# Designing a minibinder against histidine-tRNA ligase

The target is histidine-tRNA ligase from Bacteria candidate phyla, possibly a single domain of it.

Target sequence: MTSIITPKILKGTRDFLPQEMAKRRYVMEKIRSVFVNFGYDTIETPAIEYAETLLGKYGEEGNKLTYSFEDNGGRKIALRYDQTVPFARLVAANSSDLPMPFKRYQIDKVWRADKPAKGRYREFVQCDIDIWQF

Starting binder: DFEENAEKVIDALEEIVDEAEENNMSAKLSKNFIDLIIEDGPEVIERLLKIVDLAIKKGYPGASFTISLDGDYSFSISYV

In silico complex, binder last:
Amino acid sequence: MTSIITPKILKGTRDFLPQEMAKRRYVMEKIRSVFVNFGYDTIETPAIEYAETLLGKYGEEGNKLTYSFEDNGGRKIALRYDQTVPFARLVAANSSDLPMPFKRYQIDKVWRADKPAKGRYREFVQCDIDIWQF
Amino acid sequence: DFEENAEKVIDALEEIVDEAEENNMSAKLSKNFIDLIIEDGPEVIERLLKIVDLAIKKGYPGASFTISLDGDYSFSISYV
């Protein structure tokens, strides 16, 4: 028996071919350079978080729009909806090891289970800075 | 035009921050940043980060700034 799978991309997500990706990389690098020039340090956080870390932080609408699921071990996990809640988790877990004020940037993907429309995607890039001091 | 309007909004936000009380402020500007950066460079982002710097100098304990990089996207600045 032979079957053919028609390639499809999930609605609300995108492939970027080389010409478009080159434009996106150029823009992201310009933004990154400004963040660095203003004294922001780079970080990276996992795309996947425990669901309880994210849910309850975004209000009712954000909770509905968070992609959440179980992994093979039965853990409740979710894709980050923004980069601010993961950053707060990072600071809370590492505060004694971070300089204060802590200035960070992150240029990375976030995911939202929203209805696709022009300018509204299920997977897109945010370019963030945050400053925290106590 | 689009670029001119964006600069006028950014200049107005800078003035608002300079005159603002110590209350938390949030400002938003809807803009196609990919086209803006390609055509005019990152000056708008530099101006926005100067606004963040002013808020920190005035004593706000924190700030955040986010650009959503795609199609119809916007930015936001939030002060704590």
């Amino acid at each position: 028996m032979t079957s053919i799978i028609t390639p499809k991309i999930l609605k609300g997500t995108r492939d970027f071919l080389p010409q478009e990706m080159a434009k996106r990389r150029y823009v992201m690098e310009k933004i990154r350079s400004v963040f660095v020039n203003f004294g922001y340090d780079t970080i990276e956080t996992p795309a996947i978080e425990y669901a309880e870390t994210l849910l309850g932080k975004y209000g009712e609408e954000g909770n509905k729009l968070t992609y959440s699921f179980e992994d093979n071990g039965g853990r409740k996990i979710a894709l980050r909806y923004d980069q601010t809640v993961p950053f707060a988790r990072l600071v809370a877990a590492n505060s004694s090891d971070l300089p204060m004020p802590f200035k960070r940037y992150q240029i990375d993907k976030v995911w939202r289970a929203d209805k696709p429309a022009k300018g509204r995607y299920r997977e897109f890039v945010q370019c963030d800075i945050d400053i925290w001091q106590f | 035009d689009f670029e001119e309007n964006a600069e006028k909004v950014i200049d107005a936000l800078e003035e608002i921050v300079d005159e603002a009380e110590e209350n938390n402020m949030s400002a938003k500007l809807s803009k196609n940043f990919i086209d803006l950066i390609i055509e005019d460079g990152p000056e708008v982002i530099e101006r926005l980060l100067k606004i963040v710097d002013l808020a920190i100098k005035k004593g706000y304990p924190g700030a955040s700034f986010t650009i959503s990089l795609d199609g119809d996207y916007s930015f936001s600045i939030s002060y704590v």

All structures and binding outcomes here are predictions, with no experimental measurements behind them.

## Candidate 1

Binder L49, in helix 3, packs against target V34, F35, F38, Y40 and I129, while strand residue P61 pairs its backbone with target Q133. What do L49H and P61A do together?

Result: The candidate is predicted to bind far worse than the start and is discarded. It has no reliable docked position. A polar histidine probably suits this hydrophobic patch poorly, though P61A may contribute.

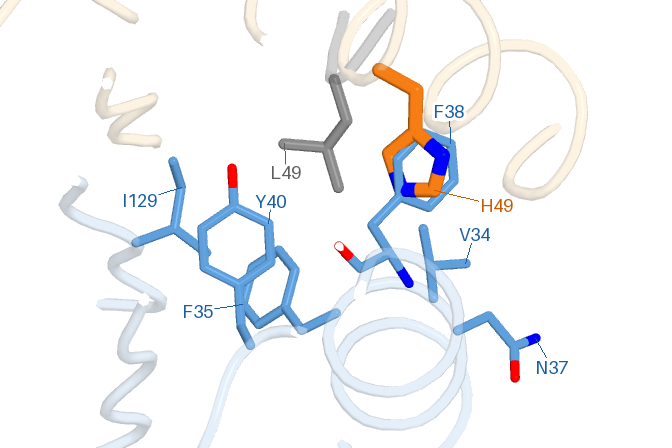
L49H, overlaid on the starting pose, with the old side chain gray, the new one orange and target residues including F35, F38 and I129 blue. Throughout, dashed lines are the polar contacts of just the one model drawn; a bond that most other predictions lack is treated as absent in the text.

## Candidate 2

In binder helix 2, I37 rests on target V27 and K30. Strand residue I67 makes a backbone hydrogen bond to target C127. How does I37P with I67V fare?

Result: The pair is predicted to impair binding and is dropped. V67 keeps the backbone bond, but P37 loses steady contact with the target. Proline lacks an amide hydrogen and may distort the helix.

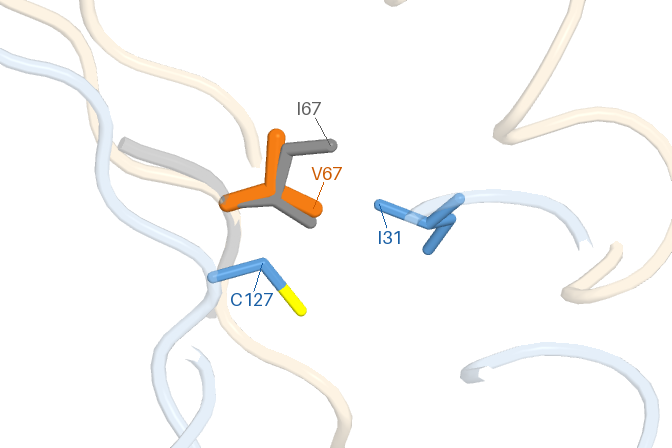
I67V beside target I31 and C127.

## Candidate 3

D53, in binder helix 3, only grazes target F38 and Y40. What follows from D53N?

Result: This candidate is inferior by the score and is set aside. N53 remains peripheral, now also brushing target I131, and binder D70 loses its packing on target Y121. The negative charge may matter, but these contacts do not explain why.

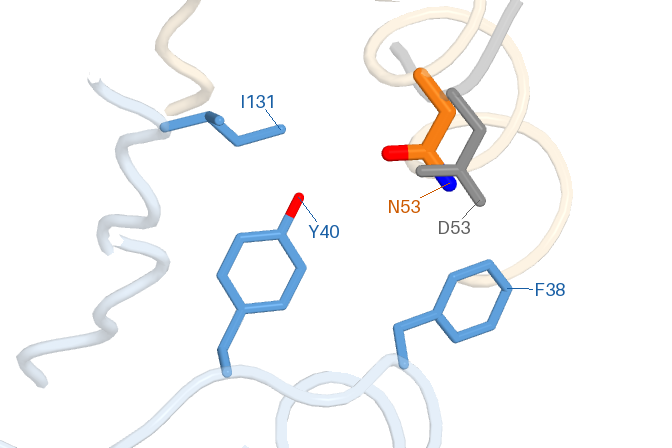
D53N near target F38, Y40 and I131.

## Candidate 4

P42, in binder helix 3, touches target V34. What is the effect of P42V?

Result: The substitution is predicted to improve binding, giving a new best design so far. V42 touches both K30 and V34 of the target, although binder I45 loses contact with V34. The branched side chain probably covers this stretch of target helix more fully.

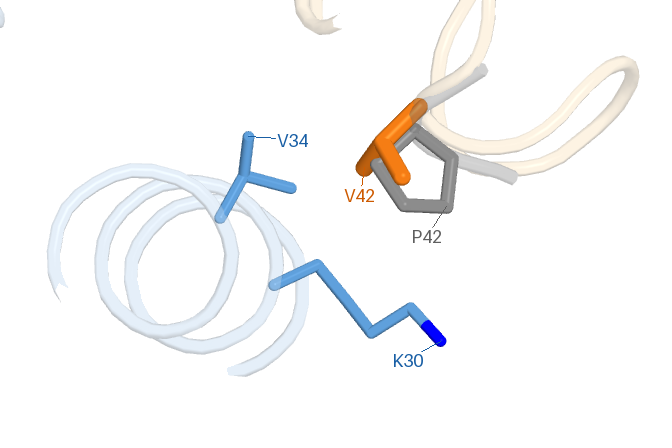
P42V with target K30 and V34.

## Candidate 5

Binder helix residue V52 packs on target I129 and I131. Strand residue F65 also packs on I129 and pairs with its backbone. How do V52F and F65D compare with the best design so far?

Result: The candidate is predicted to bind worse, so neither substitution stays. F52 retains both contacts, whereas D65 keeps only the backbone bond. Replacing an aromatic ring with a charge beside a hydrophobic residue is a plausible cause.

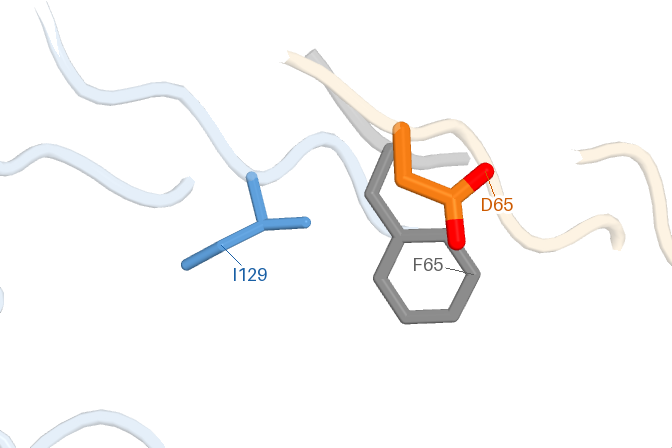
F65D next to target I129.

## Candidate 6

Binder V42 touches target K30 and V34, and I56 touches target I131. Strand residue T66 contacts target Q126 and D128, while loop residue L69 packs on target M28 and V125. What happens with V42K, I56F, T66E and L69I?

Result: The set is predicted to be severely damaging and is rejected. The model cannot place the binder with confidence. E66 might repel target D128, but no single substitution can be blamed.

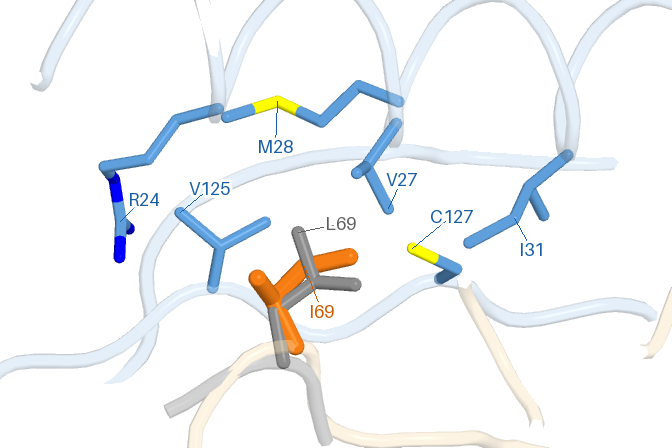
L69I among target R24, M28, V125 and C127.

## Candidate 7

Binder P61 pairs with the backbone of target Q133. Loop residue D70 forms salt bridges with target R14 and R24 and contacts Y121, F124 and V125. Where do P61S and D70E leave the design?

Result: This candidate is superior by the score and becomes the best design so far. S61 preserves the pairing. E70 keeps both salt bridges and the Y121 contact, but not the others. Binder D35 gains a salt bridge to target K23, and binder S64 a hydrogen bond to target D130. Glutamate's reach or a strand freed of proline could be responsible.

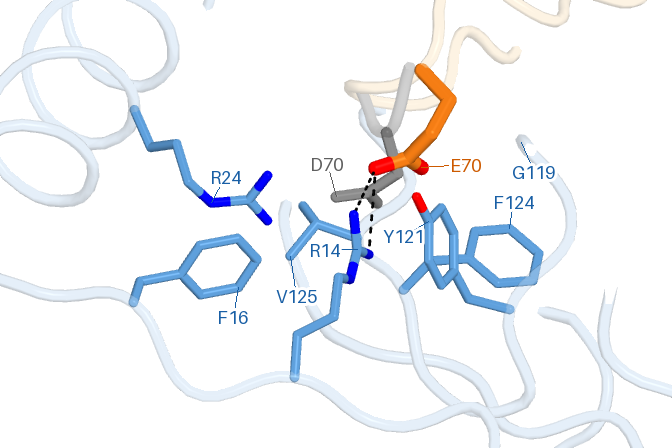
D70E with target R14, R24 and Y121.

## Candidate 8

Along the binder strand, S61 pairs with target Q133 and S64 hydrogen-bonds to target D130. What comes of S61N and S64R?

Result: Binding is predicted to be worse, and both serines stay. N61 still bonds to Q133, though no longer backbone to backbone. R64 packs on D130 and reaches target T84, without forming a salt bridge. Binder D35 and D53 lose salt bridges to target K23 and K103, respectively, suggesting a small shift in the fit.

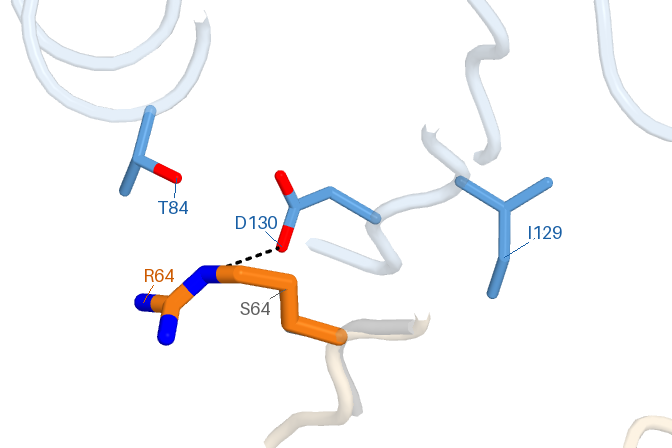
S64R near target T84 and D130.

## Candidate 9

Binder L49 now sits against target F35, F38, Y40 and I129, and T66 packs on target Q126 and D128, hydrogen-bonding to the latter. What do L49V and T66S achieve?

Result: The pair is predicted to be advantageous and is carried forward. V49 keeps all those contacts except Y40, which now hydrogen-bonds to binder D53. S66 bonds to both Q126 and D128, and binder V52 and I56 gain packing on target I129 and Q133, respectively. Smaller side chains may let the surfaces settle closer.

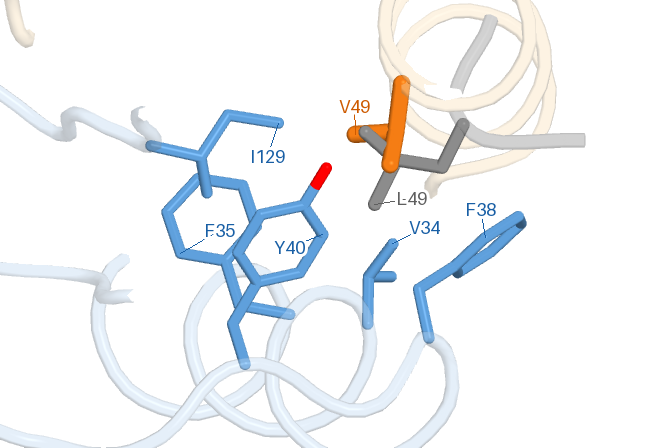
L49V facing target F35, F38, Y40 and I129.

## Candidate 10

Binder loop residue K31 has no lasting target contact, while I38 in helix 2 lies on target K23, Y26 and V27. How do K31V and I38L perform?

Result: The score rates this candidate inferior, and it is dropped. V31 makes no steady contact, and L38 keeps the same partners. Binder F33 and I34 lose packing on target I31 and K23, respectively, but other contacts appear, leaving the cause unclear.

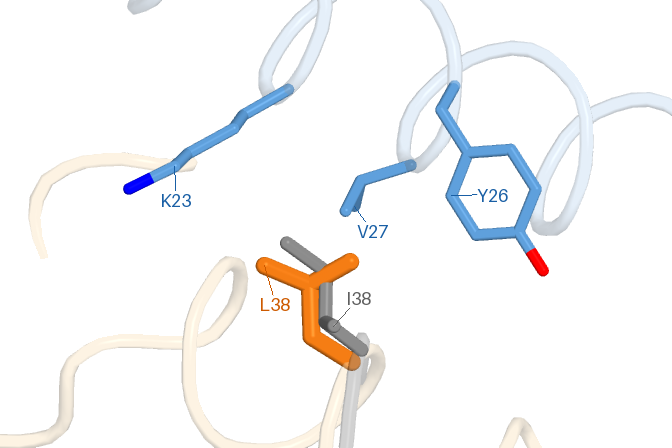
I38L against target K23, Y26 and V27.

## Candidate 11

Binder F33 touches target I31, and V49 meets target F35, F38 and I129. On the binder strand, S64 contacts target D130 and S66 bonds to target Q126 and D128. What is the outcome of F33K, V49M, S64A and S66Q?

Result: The combination is predicted to impair binding greatly and is abandoned. No dependable binding arrangement emerges. Charge at position 33 or extra length at 49 and 66 could each disrupt the fit.

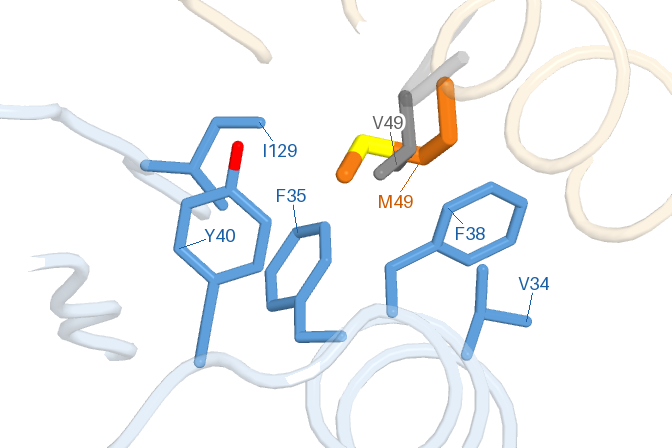
V49M with target V34, F35, F38 and I129.

## Candidate 12

Binder A20 and K57 make no steady target contact. In the binder helices, I37 touches target V27, and E46 lies on target V34 and F38. What do A20G, I37V, E46K and K57S bring?

Result: The candidate is predicted to bind better and takes over as the best design so far. V37 and K46 keep the same partners, and G20 and S57 stay out of contact. Binder I56 and Y60 even lose contacts with target Q133, so the interface offers no clear explanation.

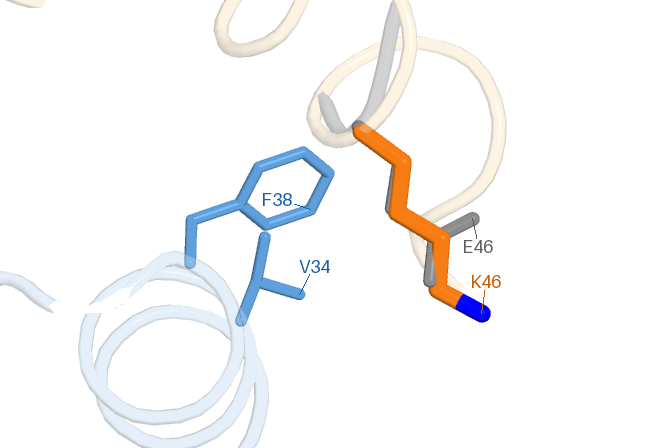
E46K beside target V34 and F38.

## Candidate 13

Binder V52 packs on target I129 and I131, and D53 bonds to target Y40 and K103. Binder I67 pairs with target C127, and E70 bridges target R14 and R24. How do V52I, D53T, I67V and E70D fare?

Result: Together they are predicted to be damaging, and none is kept. V67 maintains its pairing, but I52 loses I129, T53 loses both partners, and D70 loses the R24 salt bridge. The missing charge pairs probably contribute, consistent with the predicted cost of D53N.

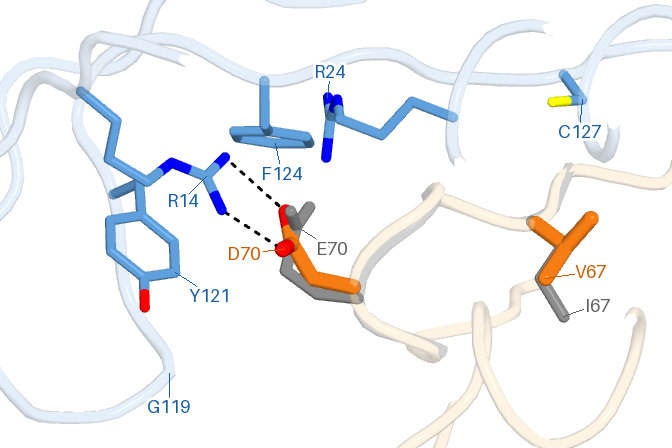
E70D and I67V with target R14, R24, Y121 and C127.

## Candidate 14

G62, in the binder strand, lightly brushes target I131 and W132. What does G62I do?

Result: It is predicted to impair binding, so glycine stays. I62 does pack on W132, showing that an added contact need not help. The strand may need glycine's flexibility or small size here.

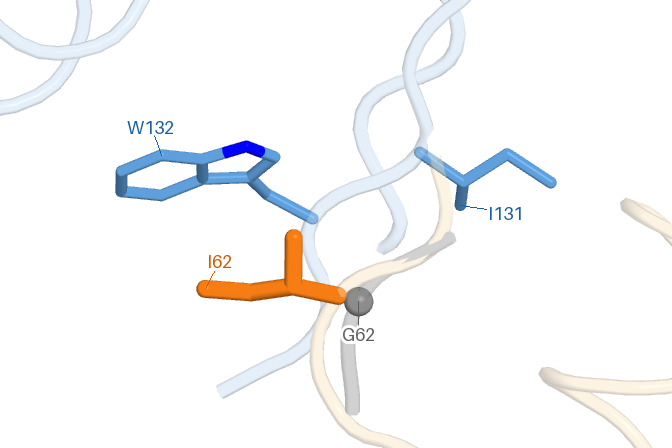
G62I near target I131 and W132.

## Candidate 15

Binder F33 packs on target I31, while strand residues A63, S64 and S66 contact target I131, D130 and D128, respectively. What follows from F33W, A63W, S64H and S66H?

Result: This candidate is far inferior by the score and is discarded. Both tryptophans merely graze the target, and W63 loses the backbone bond to I131. H64 still packs on D130, while H66 touches D128 without a hydrogen bond. The added bulk probably disturbs strand pairing.

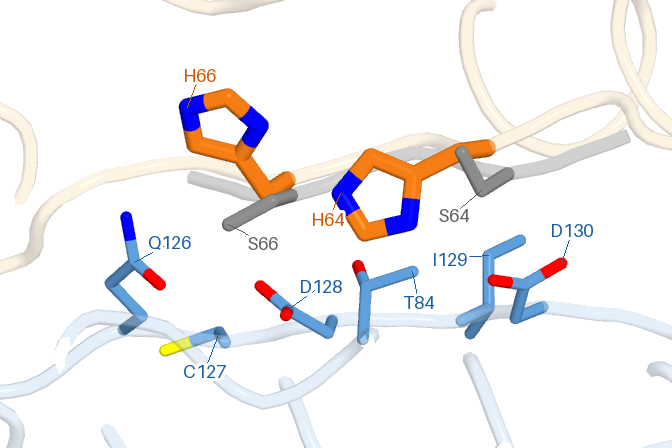
S66H and S64H opposite target Q126, D128 and D130.

## Candidate 16

In binder helix 3, I45 skims target V34 and F35, and I56 packs on target I131. What is the effect of I45V and I56A?

Result: The pair is predicted to be tolerated, with about the same binding, and is not adopted. V45 packs on target I31, while A56 still touches I131 and gains a backbone hydrogen bond to target Q133. These contacts may offset the lost bulk.

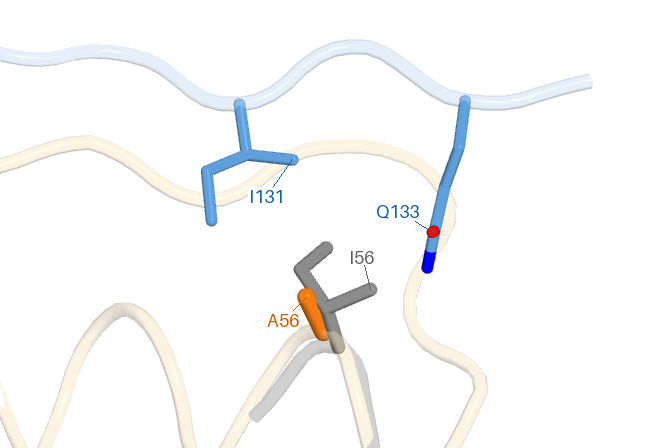
I56A with target I131 and Q133.

## What the predictions favor

Candidate 12 is the overall best, predicted to bind far better than the start through a confidently modelled interface. It carries A20G, I37V, P42V, E46K, L49V, K57S, P61S, T66S and D70E.

Final binder: DFEENAEKVIDALEEIVDEGEENNMSAKLSKNFIDLVIEDGVEVIKRLVKIVDLAISKGYSGASFSISLEGDYSFSISYV

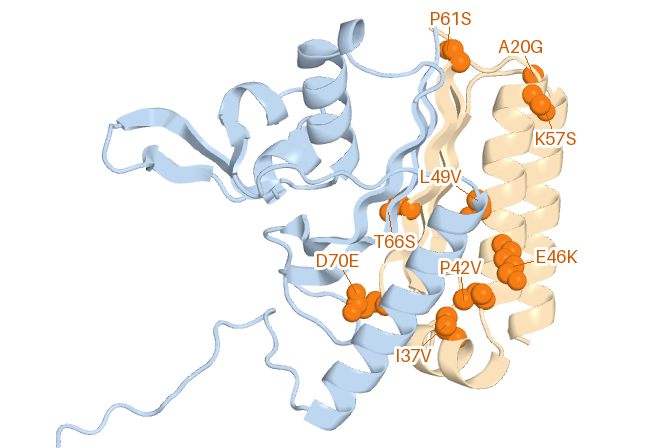
The final complex, with the target pale blue, the binder pale orange and side chains that differ from the start as orange spheres.

The predictions favor a binder whose residues 61–69 pair backbones with target V125–Q133. This strand appears to suit small residues at 62–64, hydrophobic F65 against target I129, and serine at 66 beside target D128.

The binder helices supply hydrophobic packing: F33, I34, V37 and I38 along target K23–I31, V42 on target K30 and V34, and V49 and V52 across target F35, F38, I129 and I131. Acidic residues complete the interface, with binder D53 facing target Y40 and K103, and binder E70 reaching target R14 and R24.

The predictions argue against removing those charges, placing polar groups on the hydrophobic face, adding proline to helix 2 or crowding the strand. Only P42V, D53N and G62I are tested alone, so the other preferences remain inferences from combined substitutions.